A helical minibinder against a DUF1398 domain-containing protein

A proline projecting from a surface loop was the landmark of the site on this DUF1398 domain-containing protein from Alphaproteobacteria. Nearby lay a helix bearing a second proline, and the target's C-terminal tail. All structures and outcomes described here were computed, and no affinity was measured.

Target sequence: MTEEQKAVALACLRGAEDDSIAFPDGVGRLLAAGFERYAIDYARATAFYYLPSGESVELSANRIDAVIGERLDVIALRAAITEAQANGPDYSYARFSMKAMTAGCAGYLVSFSGRRALYWGRTGETHVEHFPD

Starting binder sequence: HHHEEDEEEAEEDREILRILARILDILNRIINRLKRRLREDPKASDEAYRLLFDLNRIYWDLWRIYYEIRRRLERR

Backbone model:
């Protein structure tokens, strides 16, 4: 993995965290740099960016000060996702993350080739949100 | 010169993508400005919230078009 690719991943992570790069913009930048997927682990405050080759980079993410709920509450999680997609005036990535964690989300994976996001909980329960057509 | 025609079409698609990216950047700045104004004004009108909703929908639609053209370019 080149230093340039690592820099793109870091820029996209920081841009998402400070709300300067919207999700579809970040997807486009990561795709252009050759990445196929990325993942967030809330408990470790870590993000992972993967190339198709199997190479990856691990980056420190901002720690969200929230407890991860015991079970995955899919209704609450979907509400948080819908709010994020609406991008209202009070939306932020931190606010989404707090709501997702409270709803029991321990982490998620965004697959560009799969055109979906997979959210997982502490029990192994999952929710899949597909990209729009 | 079929190769020249294919490359000319691909270059046109790349130019369209560059223009769309500029439009999307401008729209993102407009959206963020409106979000800030609404966040700071708790008595903003329903019309202002409706405008933000509409702009976000347009933003998503334009990104969808961007990705459709990009996929076409990648299949060449």
């Amino acid at each position: 993995m080149t230093e340039e690719q690592k820099a793109v991943a870091l820029a996209c992570l920081r841009g998402a965290e400070d709300d300067s790069i919207a999700f579809p913009d970040g997807v486009g930048r990561l795709l252009a740099a050759g990445f196929e997927r990325y993942a967030i682990d809330y408990a470790r405050a870590t993000a992972f960016y993967y190339l198709p080759s199997g190479e990856s980079v691990e980056l420190s993410a901002n720690r969200i000060d929230a407890v991860i709920g015991e079970r995955l509450d899919v209704i609450a999680l979907r509400a948080a996702i819908t709010e994020a997609q609406a991008n209202g005036p009070d939306y932020s990535y931190a606010r989404f993350s707090m709501k997702a964690m409270t709803a029991g989300c321990a982490g998620y994976l965004v697959s560009f080739s799969g055109r979906r996001a997979l959210y997982w909980g502490r029990t192994g329960e999952t929710h899949v949100e597909h990209f729009p057509d | 010169h079929h190769h020249e025609e294919d490359e000319e079409e691909a270059e046109e698609d790349r130019e369209i993508l560059r223009i769309l990216a500029r439009i999307l950047d401008i729209l993102n700045r407009i959206i963020n400005r409106l979000k800030r104004r609404l966040r700071e004004d708790p008595k903003a009108s329903d019309e202002a919230y409706r405008l933000l909703f509409d702009l976000n929908r347009i933003y998503w639609d334009l990104w969808r078009i961007y990705y459709e053209i990009r996929r076409r370019l990648e299949r060449r």

The 76-residue binder began with K35, L38 and R39 of its first helix, and Y49 and L52 of its second, gathered around the target's loop proline, P89. Binder K35 and N56 hydrogen-bonded to target N87, while W60 and W63 lay against the other proline, P24. Each variant was made from, and compared with, the best design so far, called the template. Replacements always refer to the binder.

1. The first variant combined L52->Q and Y59->E in the second helix. L52 had rested against target G88 and P89, and Y59 against target A22. Predicted affinity fell, and the starting design remained the template. The complex could not be modelled with confidence. Placing polar groups against these small, largely nonpolar residues may have been costly, but neither replacement was tested alone.

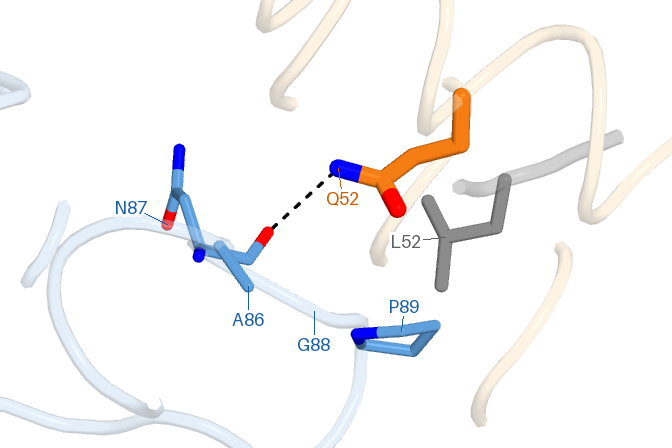
L52->Q beside target N87, G88 and P89, with the old side chain in gray, the new one in orange and target residues in blue. Dashes in these pictures mark polar contacts in a single prediction; the description keeps to bonds found in a majority of the models.

2. Y59->I, W63->F and E68->D came together in the second helix. Y59 had touched target A22, W63 had covered target P24 and D25, and E68 had no lasting contact. The variant ranked far higher and became the template. I59 met P24, F63 lay across target P24, V27, L31 and F131, and D68 grazed target R115. Binder Y67 lost its hydrogen bonds to the backbone of target P24 and G28, while the first helix gained a salt bridge from binder D25 to target R29 and a hydrogen bond from binder N28 to the target S20 backbone. Phenylalanine plausibly fitted the hydrophobic patch better than the bulkier tryptophan, though the three replacements shared the credit.

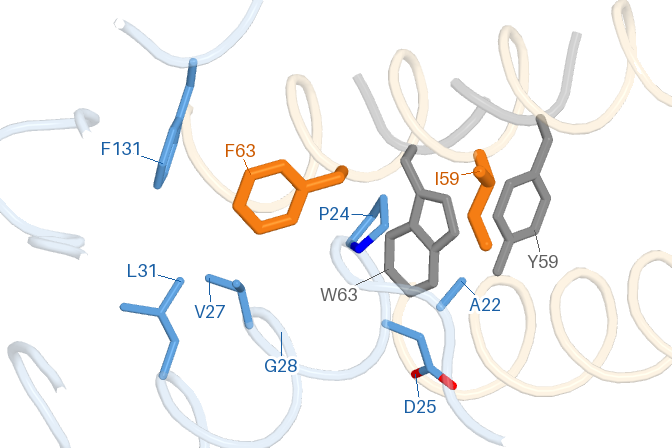
W63->F and Y59->I with target A22, P24, V27, L31 and F131.

3. D13->L altered a first-helix residue that made no steady contact with the target. Predicted affinity was essentially unchanged, and the template was kept. Leucine did not engage the target either, so the added hydrophobic surface apparently had nothing to cover.

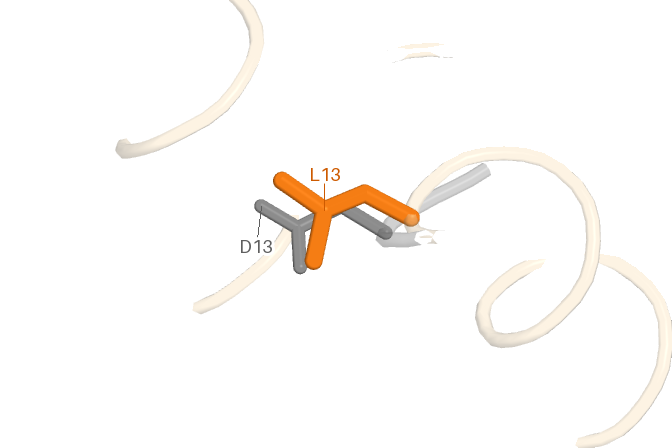
D13->L, with no target residue near enough to be drawn.

4. K35->T and R39->I in the first helix accompanied R64->K in the second. K35 had hydrogen-bonded to target N87 and R39 to the P89 backbone, both also leaning on P89, while R64 had touched target D133. The variant came out far behind in the prediction and was dropped. No reliable binding arrangement emerged. Short, branched side chains probably could not reach the loop as lysine and arginine had, although the loss could not be assigned to one position.

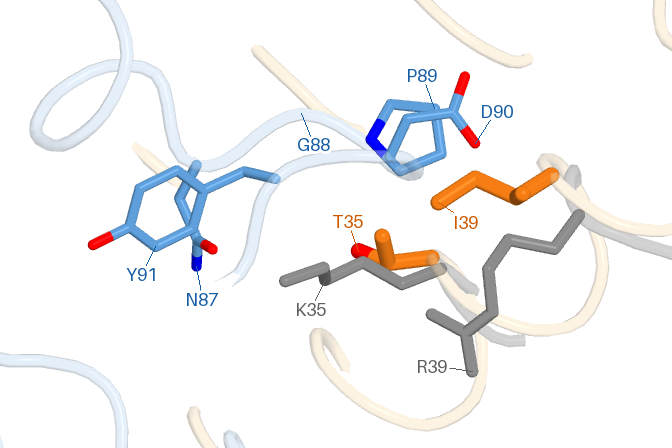
K35->T and R39->I, laid onto the template's pose near target N87, P89 and Y91.

5. W60->Y and R70->V changed two second-helix residues. W60 had contacted target F23, P24 and P132, and R70 had lain against target L31. The pair was predicted to impair binding and was not retained. Y60 kept those partners, but V70 had no steady contact, and binder F63 also parted from L31. Poorer coverage of L31 or the smaller ring at position 60 could have been responsible.

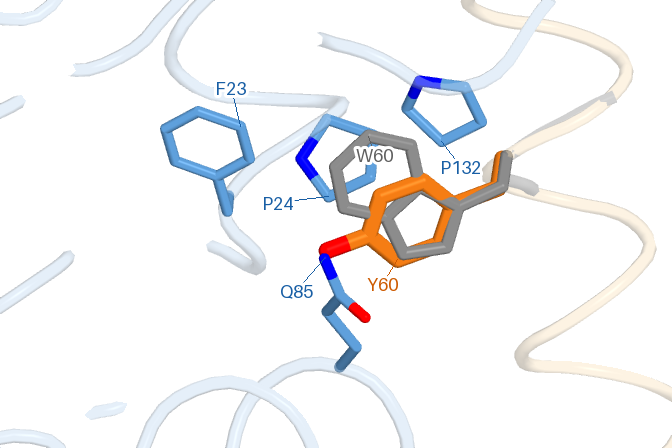
W60->Y among target F23, P24, Q85 and P132.

6. N56->G, F63->I and R71->Y were spread along the second helix. N56 had hydrogen-bonded to target N87 and the backbone of A86 and N87, F63 had occupied the hydrophobic patch, and R71 had brushed target S113. Predicted affinity was much lower, so the template stood. The binder's placement was too uncertain to assign contacts. Glycine cannot make asparagine's side-chain hydrogen bonds and tends to destabilize helices, while isoleucine lacks a broad ring; either change might have contributed.

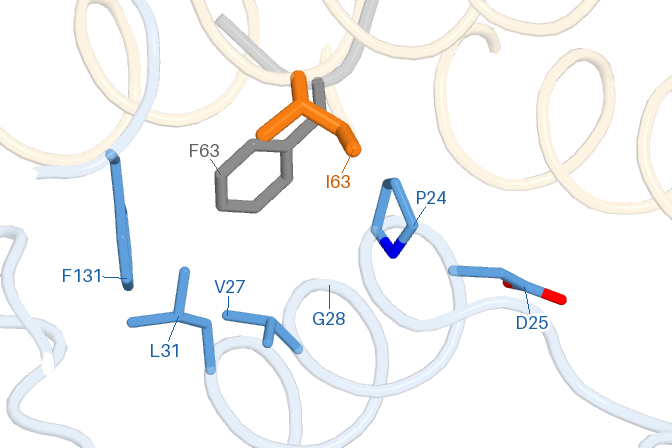
F63->I, superimposed on the template's pose with target P24, V27, L31 and F131.

7. F63->V was the sole replacement, removing the ring that had spanned target P24, V27, L31 and F131. Predicted affinity fell sharply, and F63 was kept. Valine reached P24 and V27 but neither L31 nor F131. Contacts shifted elsewhere too: binder L52 left target P89, and binder N56 lost its bond to the N87 backbone. Hydrophobicity alone was evidently insufficient, suggesting that the side chain had to bridge the whole patch.

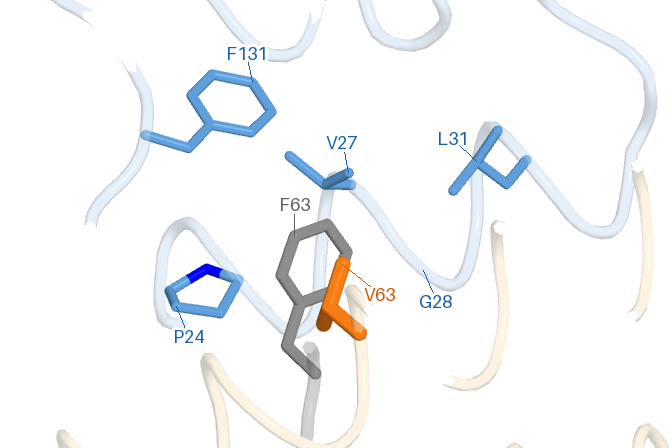
F63->V facing target P24, V27, G28, L31 and F131.

8. A21->L enlarged a first-helix residue that had no regular partner on the target. The variant came out ahead in the prediction and became the template. L21 settled against target G28, and binder R70 gained a hydrogen bond to the target L31 backbone. Glycine leaves an open spot on a helix surface, which leucine was probably long enough to cover.

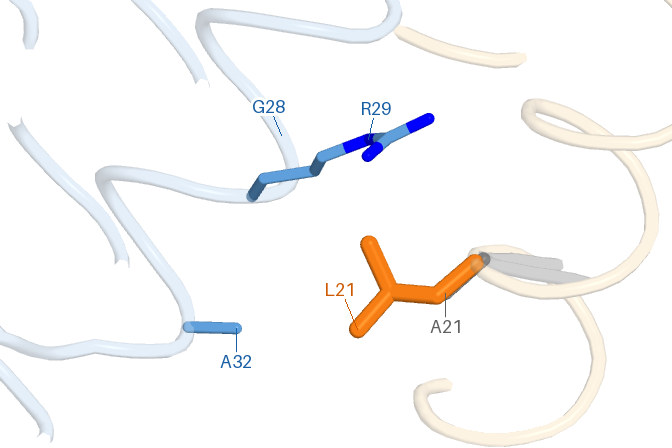
A21->L near target G28, R29 and A32.

9. D25->T in the first helix was paired with I59->M in the second. Binder D25 had formed a salt bridge with target R29 while sitting near the like-charged target D25, and I59 had touched target P24. The variant ranked level with the template, which was retained. M59 still met P24, whereas T25 only skimmed the two charged residues. Losing an attraction and a repulsion together may have left little net change.

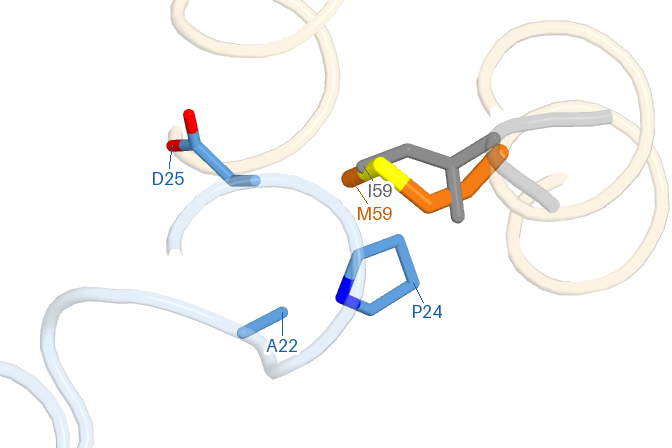
I59->M beside target A22, P24 and D25.

10. R39->M and Y49->R changed residues on opposite helices that had both contacted target P89, with R39 also hydrogen-bonding to its backbone. Predicted affinity held steady, and neither replacement was adopted. Both new side chains made only marginal contact with P89, while binder K35 gained a bond to the target Y91 backbone. The original contacts seemed dispensable, or were compensated for.

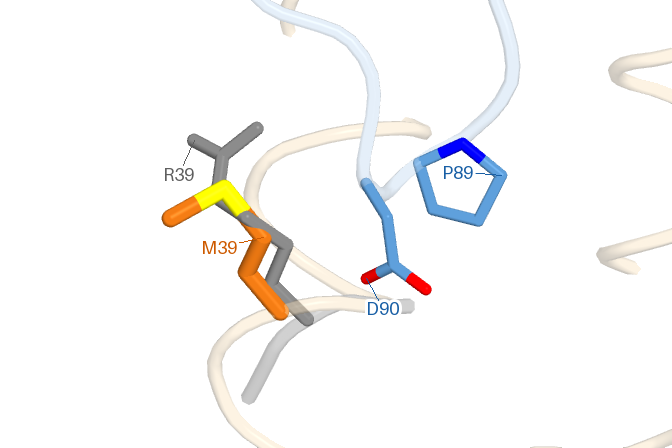
R39->M next to target P89 and D90.

11. W60->F replaced the indole that, in this template, lay against target F23, P24, F131 and P132. The variant ranked lower, and tryptophan stayed. F60 held F23 and P24 but no longer reached F131 or P132. Together with the earlier tyrosine variant, this suggested that the larger ring system best joined the target's helix to its tail.

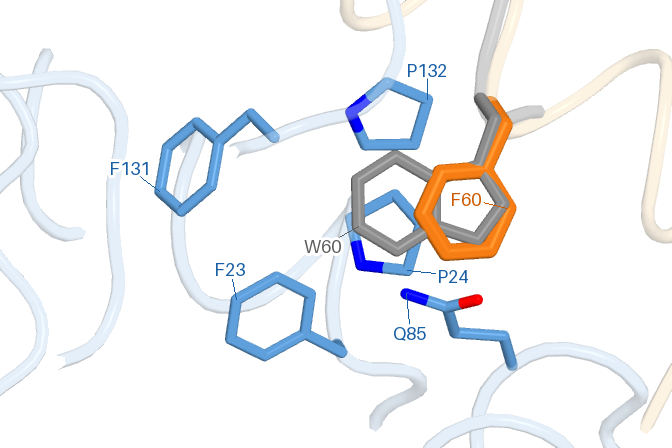
W60->F with target F23, P24, F131 and P132.

12. L21->F and Y66->R involved one residue from each helix. L21 had covered target G28, and Y66 had rested on target L31. The combination was predicted to impair binding severely and was discarded. F21 scarcely touched target R29, while R66 contacted G28 and formed a salt bridge with target D25. Binder D25 lost its own bridge to R29. The new ion pair apparently did not repay the disrupted nonpolar packing, though the two replacements were not separated.

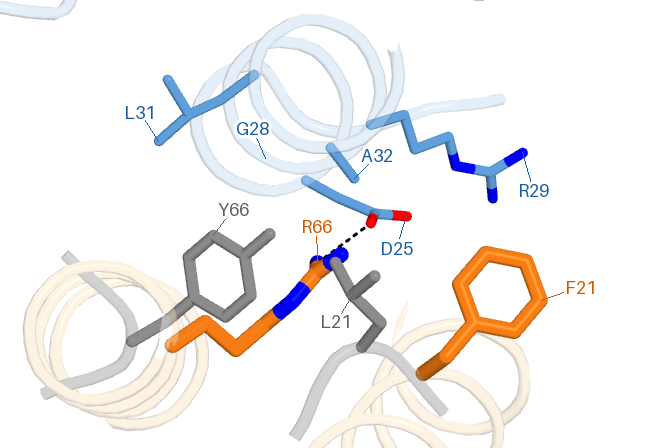
Y66->R and L21->F around target D25, G28, R29 and L31.

13. N32->R lengthened a first-helix residue that had hydrogen-bonded to the backbone of target S20. Predicted affinity was about the same, leaving the template in place. R32 lay against S20 without that bond, which suggested that the bond contributed little.

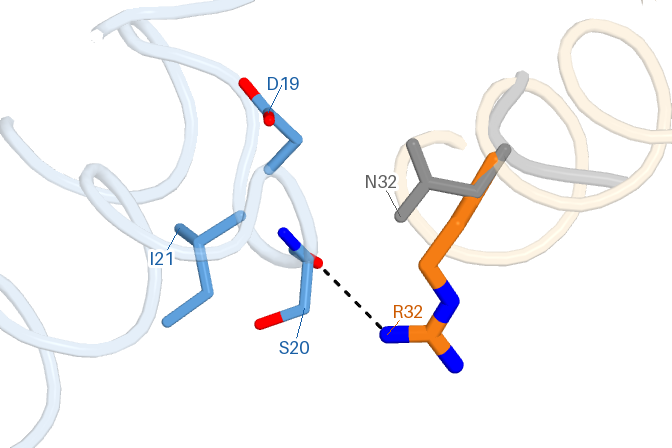
N32->R alongside target D19, S20 and I21.

14. D25->S and N32->K were combined in the first helix. Binder D25 had faced target D25 and R29, and N32 had bonded to the target S20 backbone. The variant came out even in the prediction and was not carried forward. S25 made only glancing contacts, and K32 rested on S20. Both positions again appeared tolerant.

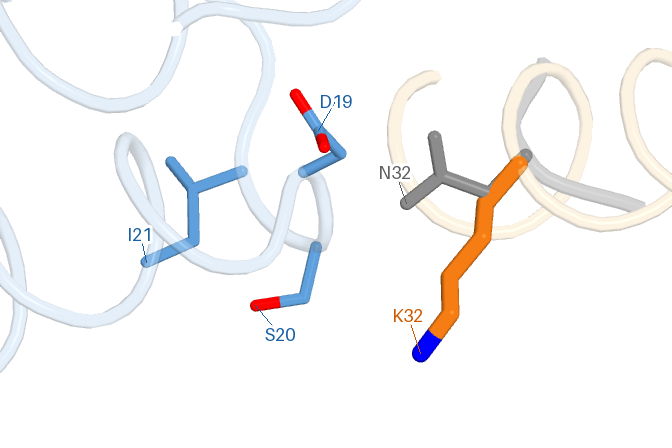
N32->K near target D19, S20 and I21.

15. N32->T was joined by Y67->L in the second helix. N32 had bonded to the target S20 backbone, while Y67 had bonded to the backbone of target F112 and S113 and leaned on R115. Predicted affinity rose, and this variant became the template. T32 preserved the S20 bond. L67 nestled against target R115 and F131, with its backbone hydrogen-bonded to R115, although binder F63 lost touch with target G28 and L31. Given the tolerance of position 32, leucine's nonpolar fit against F131 was the likelier cause, but it was not isolated.

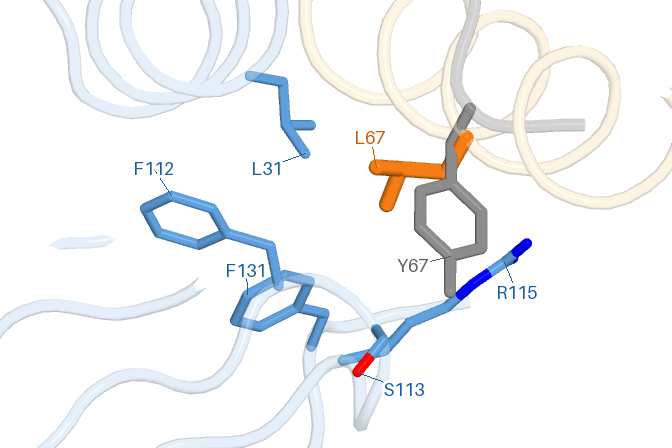
Y67->L among target L31, F112, S113, R115 and F131.

16. E5->L, D6->T and T32->V all fell in the first helix. E5 and D6 had no persistent target contacts, whereas T32 had bonded to the target S20 backbone. Predicted affinity did not appreciably move, and the template was retained. L5 and T6 stayed clear of the target, and V32 touched S20 without a hydrogen bond, again implying that this bond was optional.

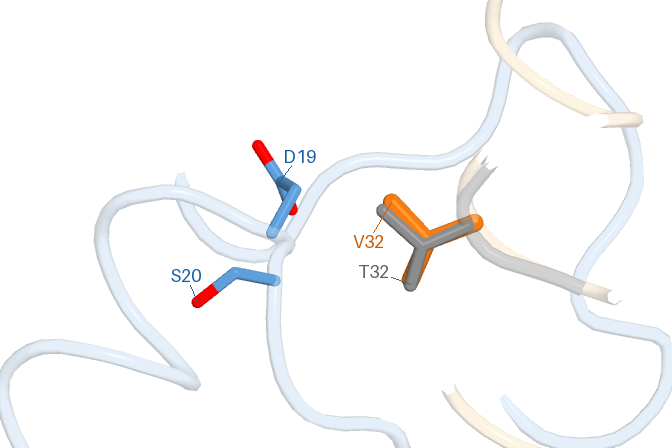
T32->V beside target D19 and S20.

The best design overall was variant 15, carrying A21->L, N32->T, Y59->I, W63->F, Y67->L and E68->D. It ranked far above the starting design, and its interface was predicted with confidence.

Final binder sequence: HHHEEDEEEAEEDREILRILLRILDILNRIITRLKRRLREDPKASDEAYRLLFDLNRIIWDLFRIYLDIRRRLERR

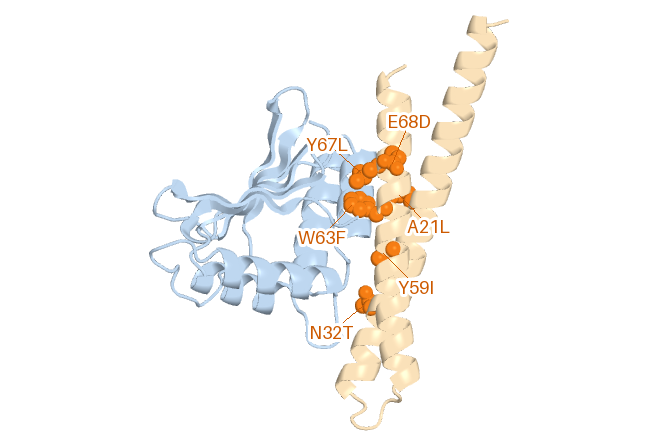
The final complex, with the target in pale blue, the binder in pale orange and side chains that differ from the start as orange spheres.

The predictions favored a nonpolar core around target P24 and F131: tryptophan at binder position 60, phenylalanine at 63, and an aliphatic residue such as isoleucine or methionine at 59. They also favored leucine at 21 over target G28 and, less certainly, leucine at 67 against target F131 and R115. At the target's N87–P89 loop, they supported keeping binder K35 and N56 for hydrogen bonding and L52 for packing, and near target L31, keeping Y66 and R70, though these five were changed only in combinations. Binder positions 25, 32, 39 and 49 tolerated the alternatives tried, as did the noncontacting 5, 6 and 13. The predictions argued against smaller side chains at 60 or 63, and against trading nonpolar packing for polar or charged groups, even where a new salt bridge formed.